The target is a DUF3293 domain-containing protein from Rhodanobacteraceae.

Target sequence: MDKALLDEFRTTDYLVCLDEVEVAPAHSTIAPGIALPPTSLPSPAPATLAHPWATWASIRIDQSLPESLQTLVGARSWGFITAWNPRSERRVAEDNLTAQRELLTALRSWPEAVIYPAIGIGTNGWSEPSLFIIGLDTAALDALGQRHEQNAYVHGHGNATASLRLLRS

Its site centres on a largely hydrophobic strand surface that includes Pro117, Ile119, Ile121 and Leu131. Around this lie hydrogen-bonding groups at Gly125 and Ser127, a helix bearing Leu97, Arg101 and Arg108, and a loop around Pro52.

The starting binder is an 86-residue helical minibinder: MSKVDKYAKKILKDLYEQFGYLTKEQFKEVKKLLKADIKKAVDTLGEKELEKELKKILKKFQKYYARIGFENIENGDDKGDYVKEV

Here is the predicted structure of the unmutated complex.
Amino acid sequence: MDKALLDEFRTTDYLVCLDEVEVAPAHSTIAPGIALPPTSLPSPAPATLAHPWATWASIRIDQSLPESLQTLVGARSWGFITAWNPRSERRVAEDNLTAQRELLTALRSWPEAVIYPAIGIGTNGWSEPSLFIIGLDTAALDALGQRHEQNAYVHGHGNATASLRLLRS
Amino acid sequence: MSKVDKYAKKILKDLYEQFGYLTKEQFKEVKKLLKADIKKAVDTLGEKELEKELKKILKKFQKYYARIGFENIENGDDKGDYVKEV
Repeated sequence: MDKALLDEFRTTDYLVCLDEVEVAPAHSTIAPGIALPPTSLPSPAPATLAHPWATWASIRIDQSLPESLQTLVGARSWGFITAWNPRSERRVAEDNLTAQRELLTALRSWPEAVIYPAIGIGTNGWSEPSLFIIGLDTAALDALGQRHEQNAYVHGHGNATASLRLLRS
Repeated sequence: MSKVDKYAKKILKDLYEQFGYLTKEQFKEVKKLLKADIKKAVDTLGEKELEKELKKILKKFQKYYARIGFENIENGDDKGDYVKEV
């Protein structure tokens, strides 16, 4: 991985959606709406689409997790991974969507895994939908990242600092 | 095309290219919310401050898009009638 790409990974804002249901009336007009529960398996469908004021927690490489994520994770291992854009190479959205669905399906084979919606947003405005997973160790996360040809993912254990884990040389 | 419409089209195109598809219903809602945020910024800010605010708006909608995309992934290939072009 070249230095410029490594620097992009290290400066990315890794955001986790923690949204509890944030109810606002959605009568005949569009209003702030119902947020998805951020715990365990995702709901089959949201009832109402709403403005994005969900609670998001930020993970930064080499920094401690924000308090909200420390509380959520407890002493467990966690990962921030994606199947988007293997080898950091853009591809058609349908292929990314298919791969991300495969990743989510694979994660559900571990009943202990707790999955949250996530997104990595770079300083240049580049972003990739991602998943924040609590309860899997690096052996499982490495295998998933390697299967989807990812250059790296972010992980930590308990209240330890967030670290970038390289999967490709 | 209005200034608001111009900025909204640019941001919607960026979101589409980064994430791919929304359903027609999701796109209509995202577009409406986005235009409202952009109009407020255009009506209240000077040009220098507007540029910074548009970056914040993009980030806000990237997060929103990621949340919508999670639901679309969960619901499978054929949730709805997807937008093919922005």

All structures and outcomes here are computed rather than measured, with each edit's effect inferred from a prediction of the interface. Below, target residues are labelled as such, and all others belong to the binder. The parent sequence is the best design so far.

## Candidate 1

L33N, K63W and F70T together are predicted to be very harmful. In the parent sequence, Lys63 of helix 3 lies against target Leu15 and Trp56, Phe70 covers target Leu104, Pro117 and Leu131, and Leu33 has no consistent partner. The variant cannot be placed reliably, so crowding by tryptophan and lost coverage with threonine are only possible causes.

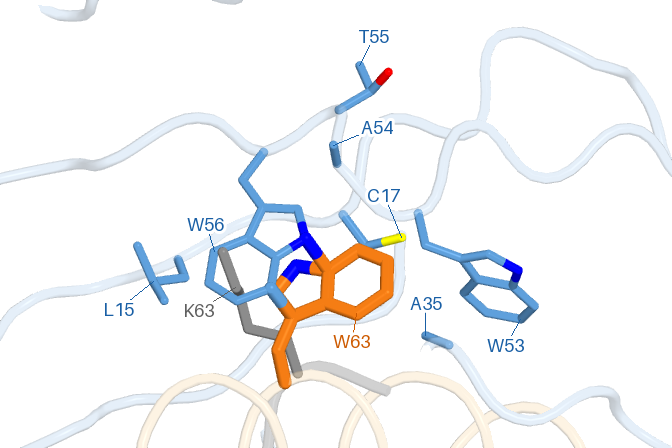
K63W near target Leu15 and Trp56, with the old side chain gray, the new one orange and target residues blue. Each close-up shows one of several predicted models, with close polar atoms joined by dashes; some don't hold up in repeat predictions, and the text doesn't count them.

## Candidate 2

With Q18Y, Y21L, D37H and F61Q, a much weaker binder is expected. Of the original residues, only Gln18 in helix 1 is well engaged, hydrogen-bonding to target Trp84, Gly125 and Ser127. Tyrosine may not fit that network, but the new complex is too uncertain to assign blame.

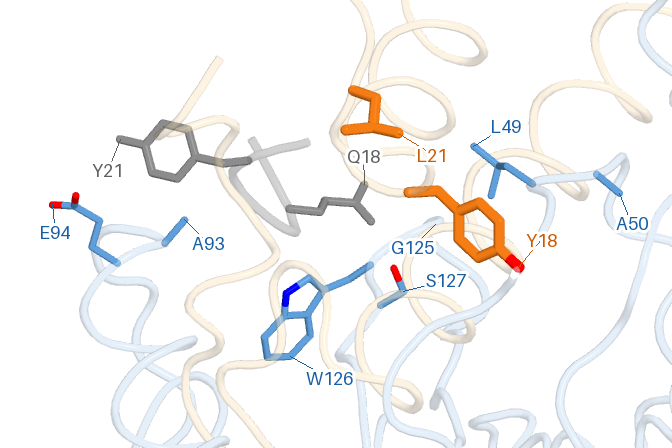
Q18Y and Y21L, laid onto the earlier design's pose, near target Glu94, Gly125 and Ser127.

## Candidate 3

K60W, R67L and F70R are predicted to be harmless but bring no gain, so they are not kept. Trp60 adds contact with target His51, while Leu67 loses the salt bridge to target Asp19. Arg70 leaves target Leu104 and Leu131 but pairs with target Glu20 in a shifted pose, which may offset the losses.

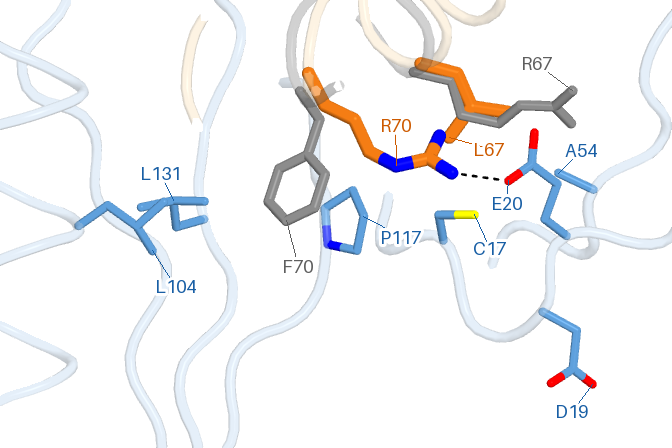
R67L and F70R beside target Cys17, Asp19, Glu20 and Pro117.

## Candidate 4

Q18R, E29I and N75E leave predicted binding about level, and the parent sequence stands. Arg18 loses the hydrogen bond to target Ser127 and brings its positive charge close to target Arg90. Ile29 in helix 2 may compensate by reaching target Pro44 and Leu49, while Glu75 stays unengaged.

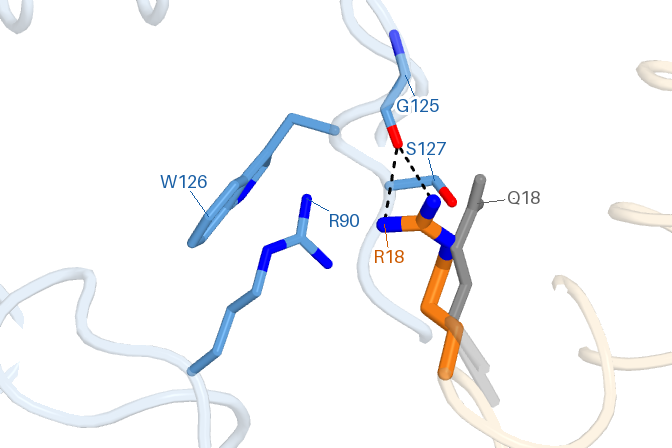
Q18R among target Arg90, Gly125, Trp126 and Ser127.

## Candidate 5

N75S alone is predicted to be neutral and is not carried forward. Neither side chain at this helix 3 position holds a lasting contact with the target, which probably explains the tolerance.

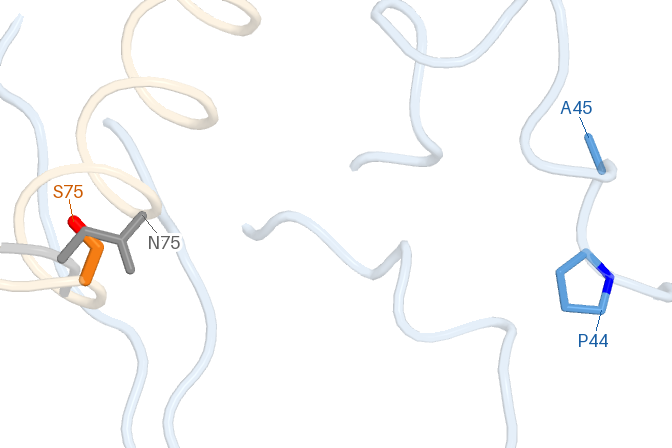
N75S with target Pro44 and Ala45.

## Candidate 6

D78L is predicted to be helpful and joins the parent sequence. Asp78, in the loop after helix 3, has no stable partner, whereas leucine settles against target Leu97, Thr98 and Arg101. The binder shifts, and target Arg101 trades its salt bridge with Asp77 for a hydrogen bond to the Gly76 backbone. The gain plausibly comes from covering nonpolar surface, including the arginine's hydrocarbon stem.

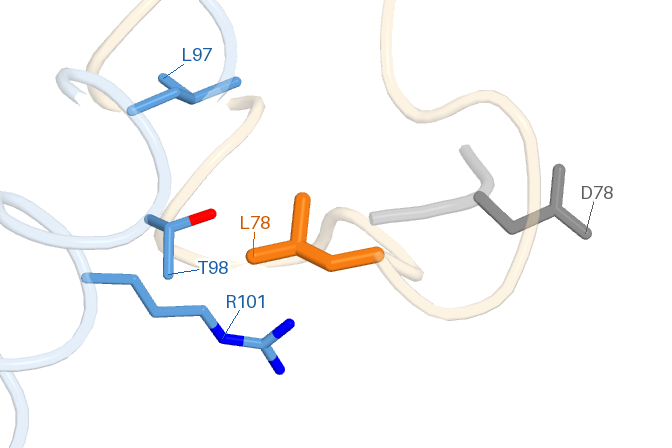
D78L near target Leu97, Thr98 and Arg101, with the old binder laid onto the new pose.

## Candidate 7

E74Y is expected to give a weaker binder. Glu74, late in helix 3, forms a salt bridge with target Arg108. Tyrosine touches target Pro37, Leu104 and Arg108, but the wider contact apparently does not repay the lost charge pairing.

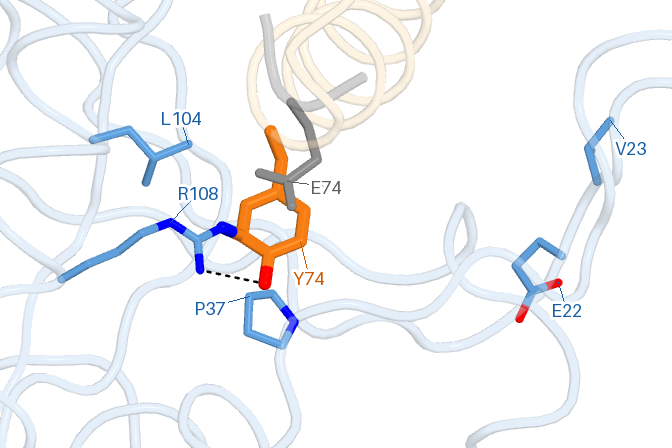
E74Y beside target Pro37, Leu104 and Arg108.

## Candidate 8

The combination of F19L, K60Y, F70N and I73M is predicted to be very harmful. Asn70 retains only target Pro117, Met73 only target Gln100, and Leu19 loses target Ile119. Tyr60 gains a hydrogen bond to target His51, but thinner hydrophobic contact along helix 3 probably outweighs it.

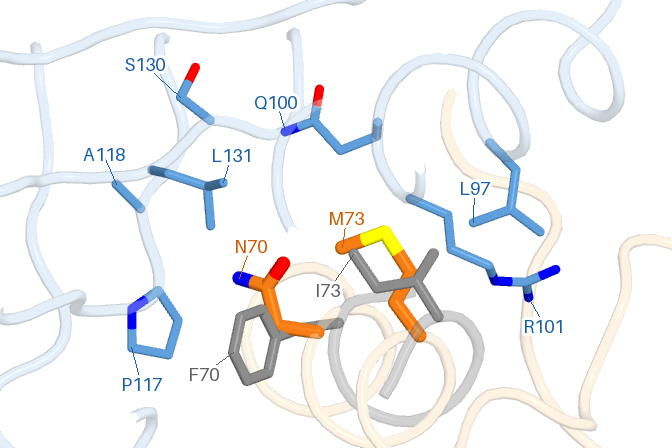
F70N and I73M near target Leu97, Gln100, Pro117 and Leu131.

## Candidate 9

On its own, F70L is predicted to be harmful. Leucine still meets target Leu104, Pro117 and Leu131 but no longer reaches target Val23. The larger aromatic ring seems to fill this patch better.

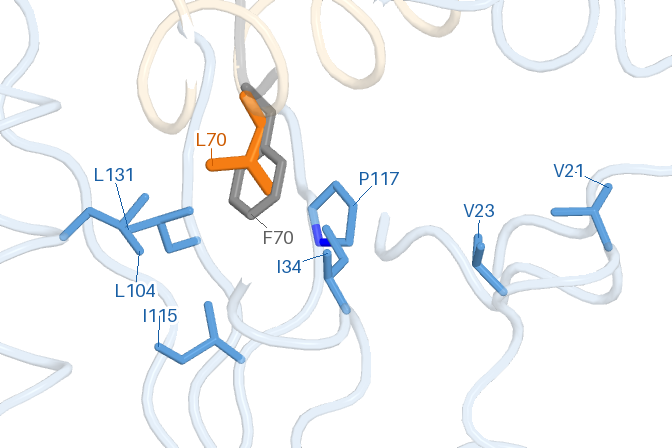
F70L among target Val23, Leu104, Pro117 and Leu131.

## Candidate 10

I73H yields what is expected to be a weaker binder. Ile73 rests against Leu97, Gln100, Arg101 and Leu104 of the target helix. Histidine keeps only target Leu97 and Arg101, suggesting that a flat, polar ring suits this surface less than a branched hydrocarbon.

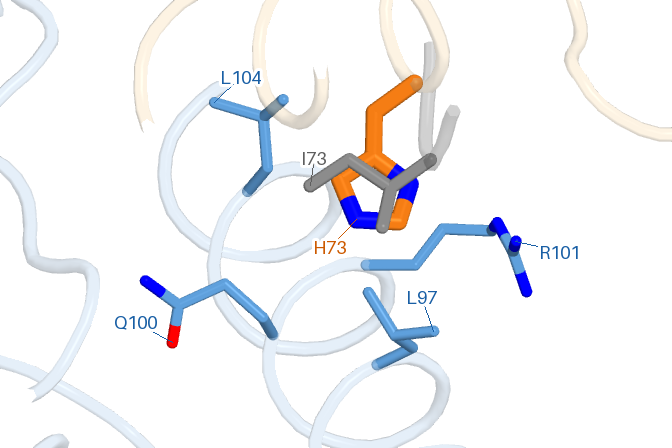
I73H facing target Leu97, Gln100, Arg101 and Leu104.

## Candidate 11

Q18V, Q62H, F70Y and K84L are jointly predicted to be very harmful. Val18 cannot make glutamine's side-chain hydrogen bonds to target Gly125 and Ser127, and His62 also loses its bond to that glycine. Tyr70 drops target Val23, and Leu84 stays off the interface. The reduced polar network is a likely contributor, though no edit is isolated.

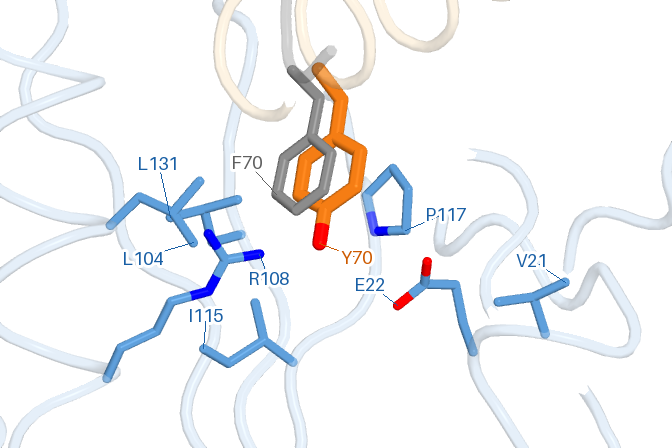
F70Y near target Leu104, Pro117 and Leu131.

## Candidate 12

After Q62M, I73V, G76Y and L78E, the binder is expected to be much weaker. Met62 stays against target Ile121 and Ser127 without hydrogen-bonding, and the smaller Val73 loses target Leu97 and Gln100. Tyr76 gives up the backbone bond to target Arg101, and Glu78 disengages. The accumulated losses along the target helix may be what matters.

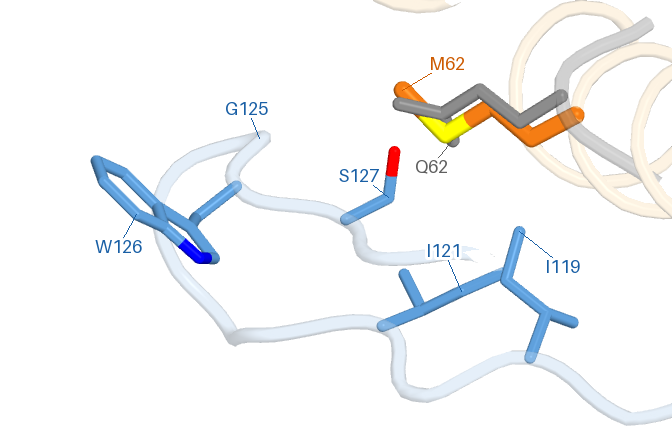
Q62M beside target Ile121, Gly125 and Ser127.

## Candidate 13

F19L, Q62L and L78E are together predicted to be helpful, and all three enter the parent sequence. Leu19 in helix 1 keeps phenylalanine's contacts with target Ile119 and Pro129. Leu62 remains against target Ile121 and Ser127 but forfeits its hydrogen bonds, and Glu78 lets go of the target helix. In the shifted pose, Tyr21 reaches target Glu94, Glu29 meets target Leu49, and the Asn72 backbone bonds to target Arg101. These mixed changes do not clearly explain the gain.

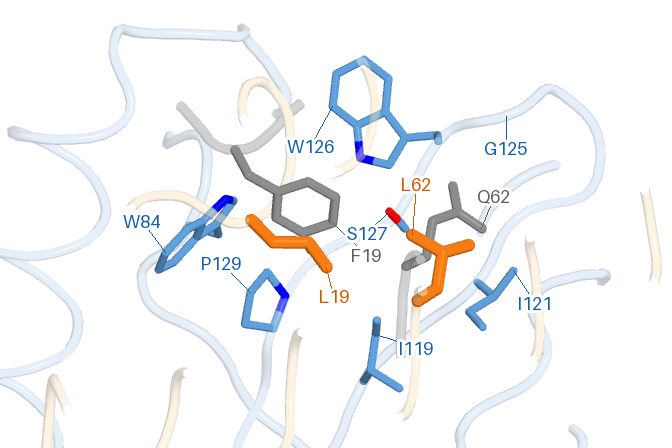
F19L and Q62L near target Ile119, Ile121, Ser127 and Pro129.

## Candidate 14

Q18H, K59N, K63V and E71I are predicted to do substantial harm. His18 loses hydrogen bonds to target Trp84 and Ser127, Asn59 lacks the salt bridge to target Asp13, and Val63 only grazes target Leu15 and Trp56. Position 71 is unengaged either way. Both lysine replacements seem too short to do the same work, though their share of the loss is unknown.

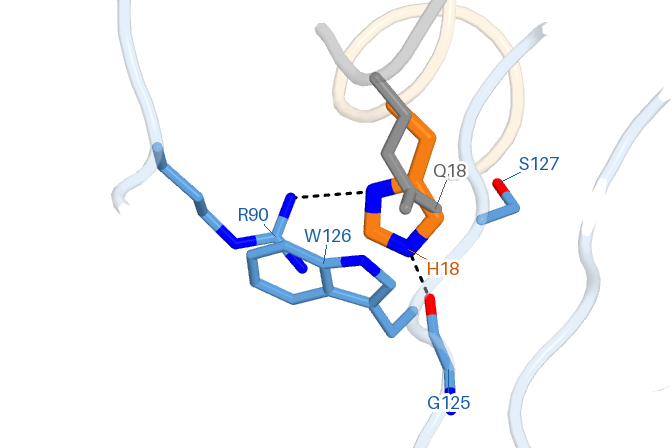
Q18H with target Arg90, Gly125, Trp126 and Ser127.

## Candidate 15

Y64L is predicted to be harmless, with no advantage, so the parent sequence is unchanged. This helix 3 position exchanges target His51 for target Leu49, Pro52 and Trp53, natural partners for leucine. However, Leu19 slips off target Ile119 and Glu74 loses a contact with target Arg108, perhaps cancelling the benefit.

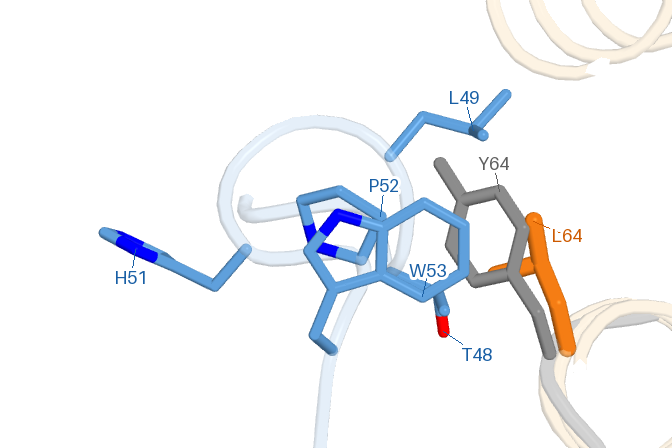
Y64L beside target Leu49, His51, Pro52 and Trp53.

## Candidate 16

Combining L62Q, Y64L, N72K and E78L is expected to give a stronger binder, which becomes the parent sequence. Gln62 recovers its hydrogen bonds to target Gly125 and Ser127, and Leu78 returns to target Leu97, Thr98 and Arg101. Leu64 nestles against target Leu49, Pro52 and Trp53, while Lys72 loses the backbone bond to target Arg101 and merely brushes target Leu97. Since Y64L alone is neutral, the gain probably needs some of the other edits.

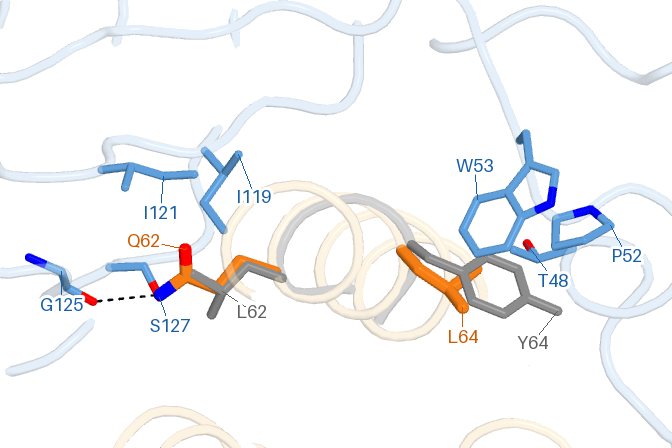
L62Q and Y64L near target Pro52, Trp53, Gly125 and Ser127.

## Candidate 17

L19M, K60N, L64R and E71I are predicted to be very harmful. Met19 preserves contact with target Pro129, but Asn60 leaves target Trp53, and Arg64 loses target Leu49 and Pro52. Glu71 hydrogen-bonds to target Thr48 in this parent sequence, whereas isoleucine makes no lasting contact. The binder appears to loosen along this whole stretch of the target.

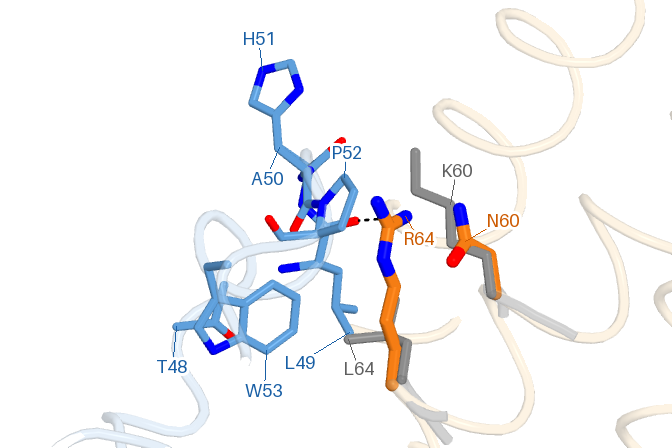
L64R and K60N with target Thr48, Leu49, Pro52 and Trp53.

## The resulting design

Candidate 16 is the best overall and is expected to be a much stronger binder than the start, with a confidently modelled interface. Its net edits are F19L, Y64L, N72K and D78L.

Final sequence: MSKVDKYAKKILKDLYEQLGYLTKEQFKEVKKLLKADIKKAVDTLGEKELEKELKKILKKFQKLYARIGFEKIENGDLKGDYVKEV

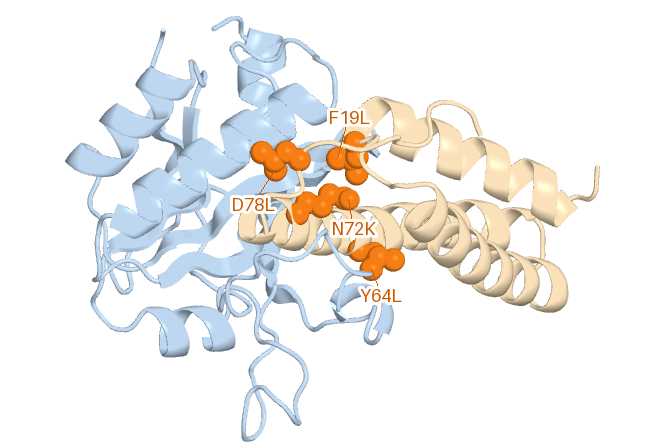
The whole final complex, with the target pale blue, the binder pale orange and side chains that differ from the start as orange spheres.

## What the target wants

The predictions favor a hydrophobic face on helix 3, with phenylalanine at 70 over target Leu104, Pro117 and Leu131, and isoleucine at 73 against the target helix. Leucine at 78 extends that contact and outperforms aspartate. Leucine also fits at 19 and 64, though neither shows a benefit alone.

Among polar contacts, the predictions favor glutamate at 74 opposite target Arg108. Combined edits give less direct support to glutamine at 18 and 62 beside target Gly125 and Ser127, although leucine is workable at 62. Similar evidence supports keeping Lys59 for target Asp13, Lys63 for target Leu15 and Trp56, and Glu71 for target Thr48. Position 75 appears permissive.

The clearest choices to avoid are leucine at 70, histidine at 73 and tyrosine at 74, each predicted to be harmful alone. Small polar residues at 70 and arginine at 64 are also suspect, while arginine at 70 is tolerated in a combination where it finds an acidic partner.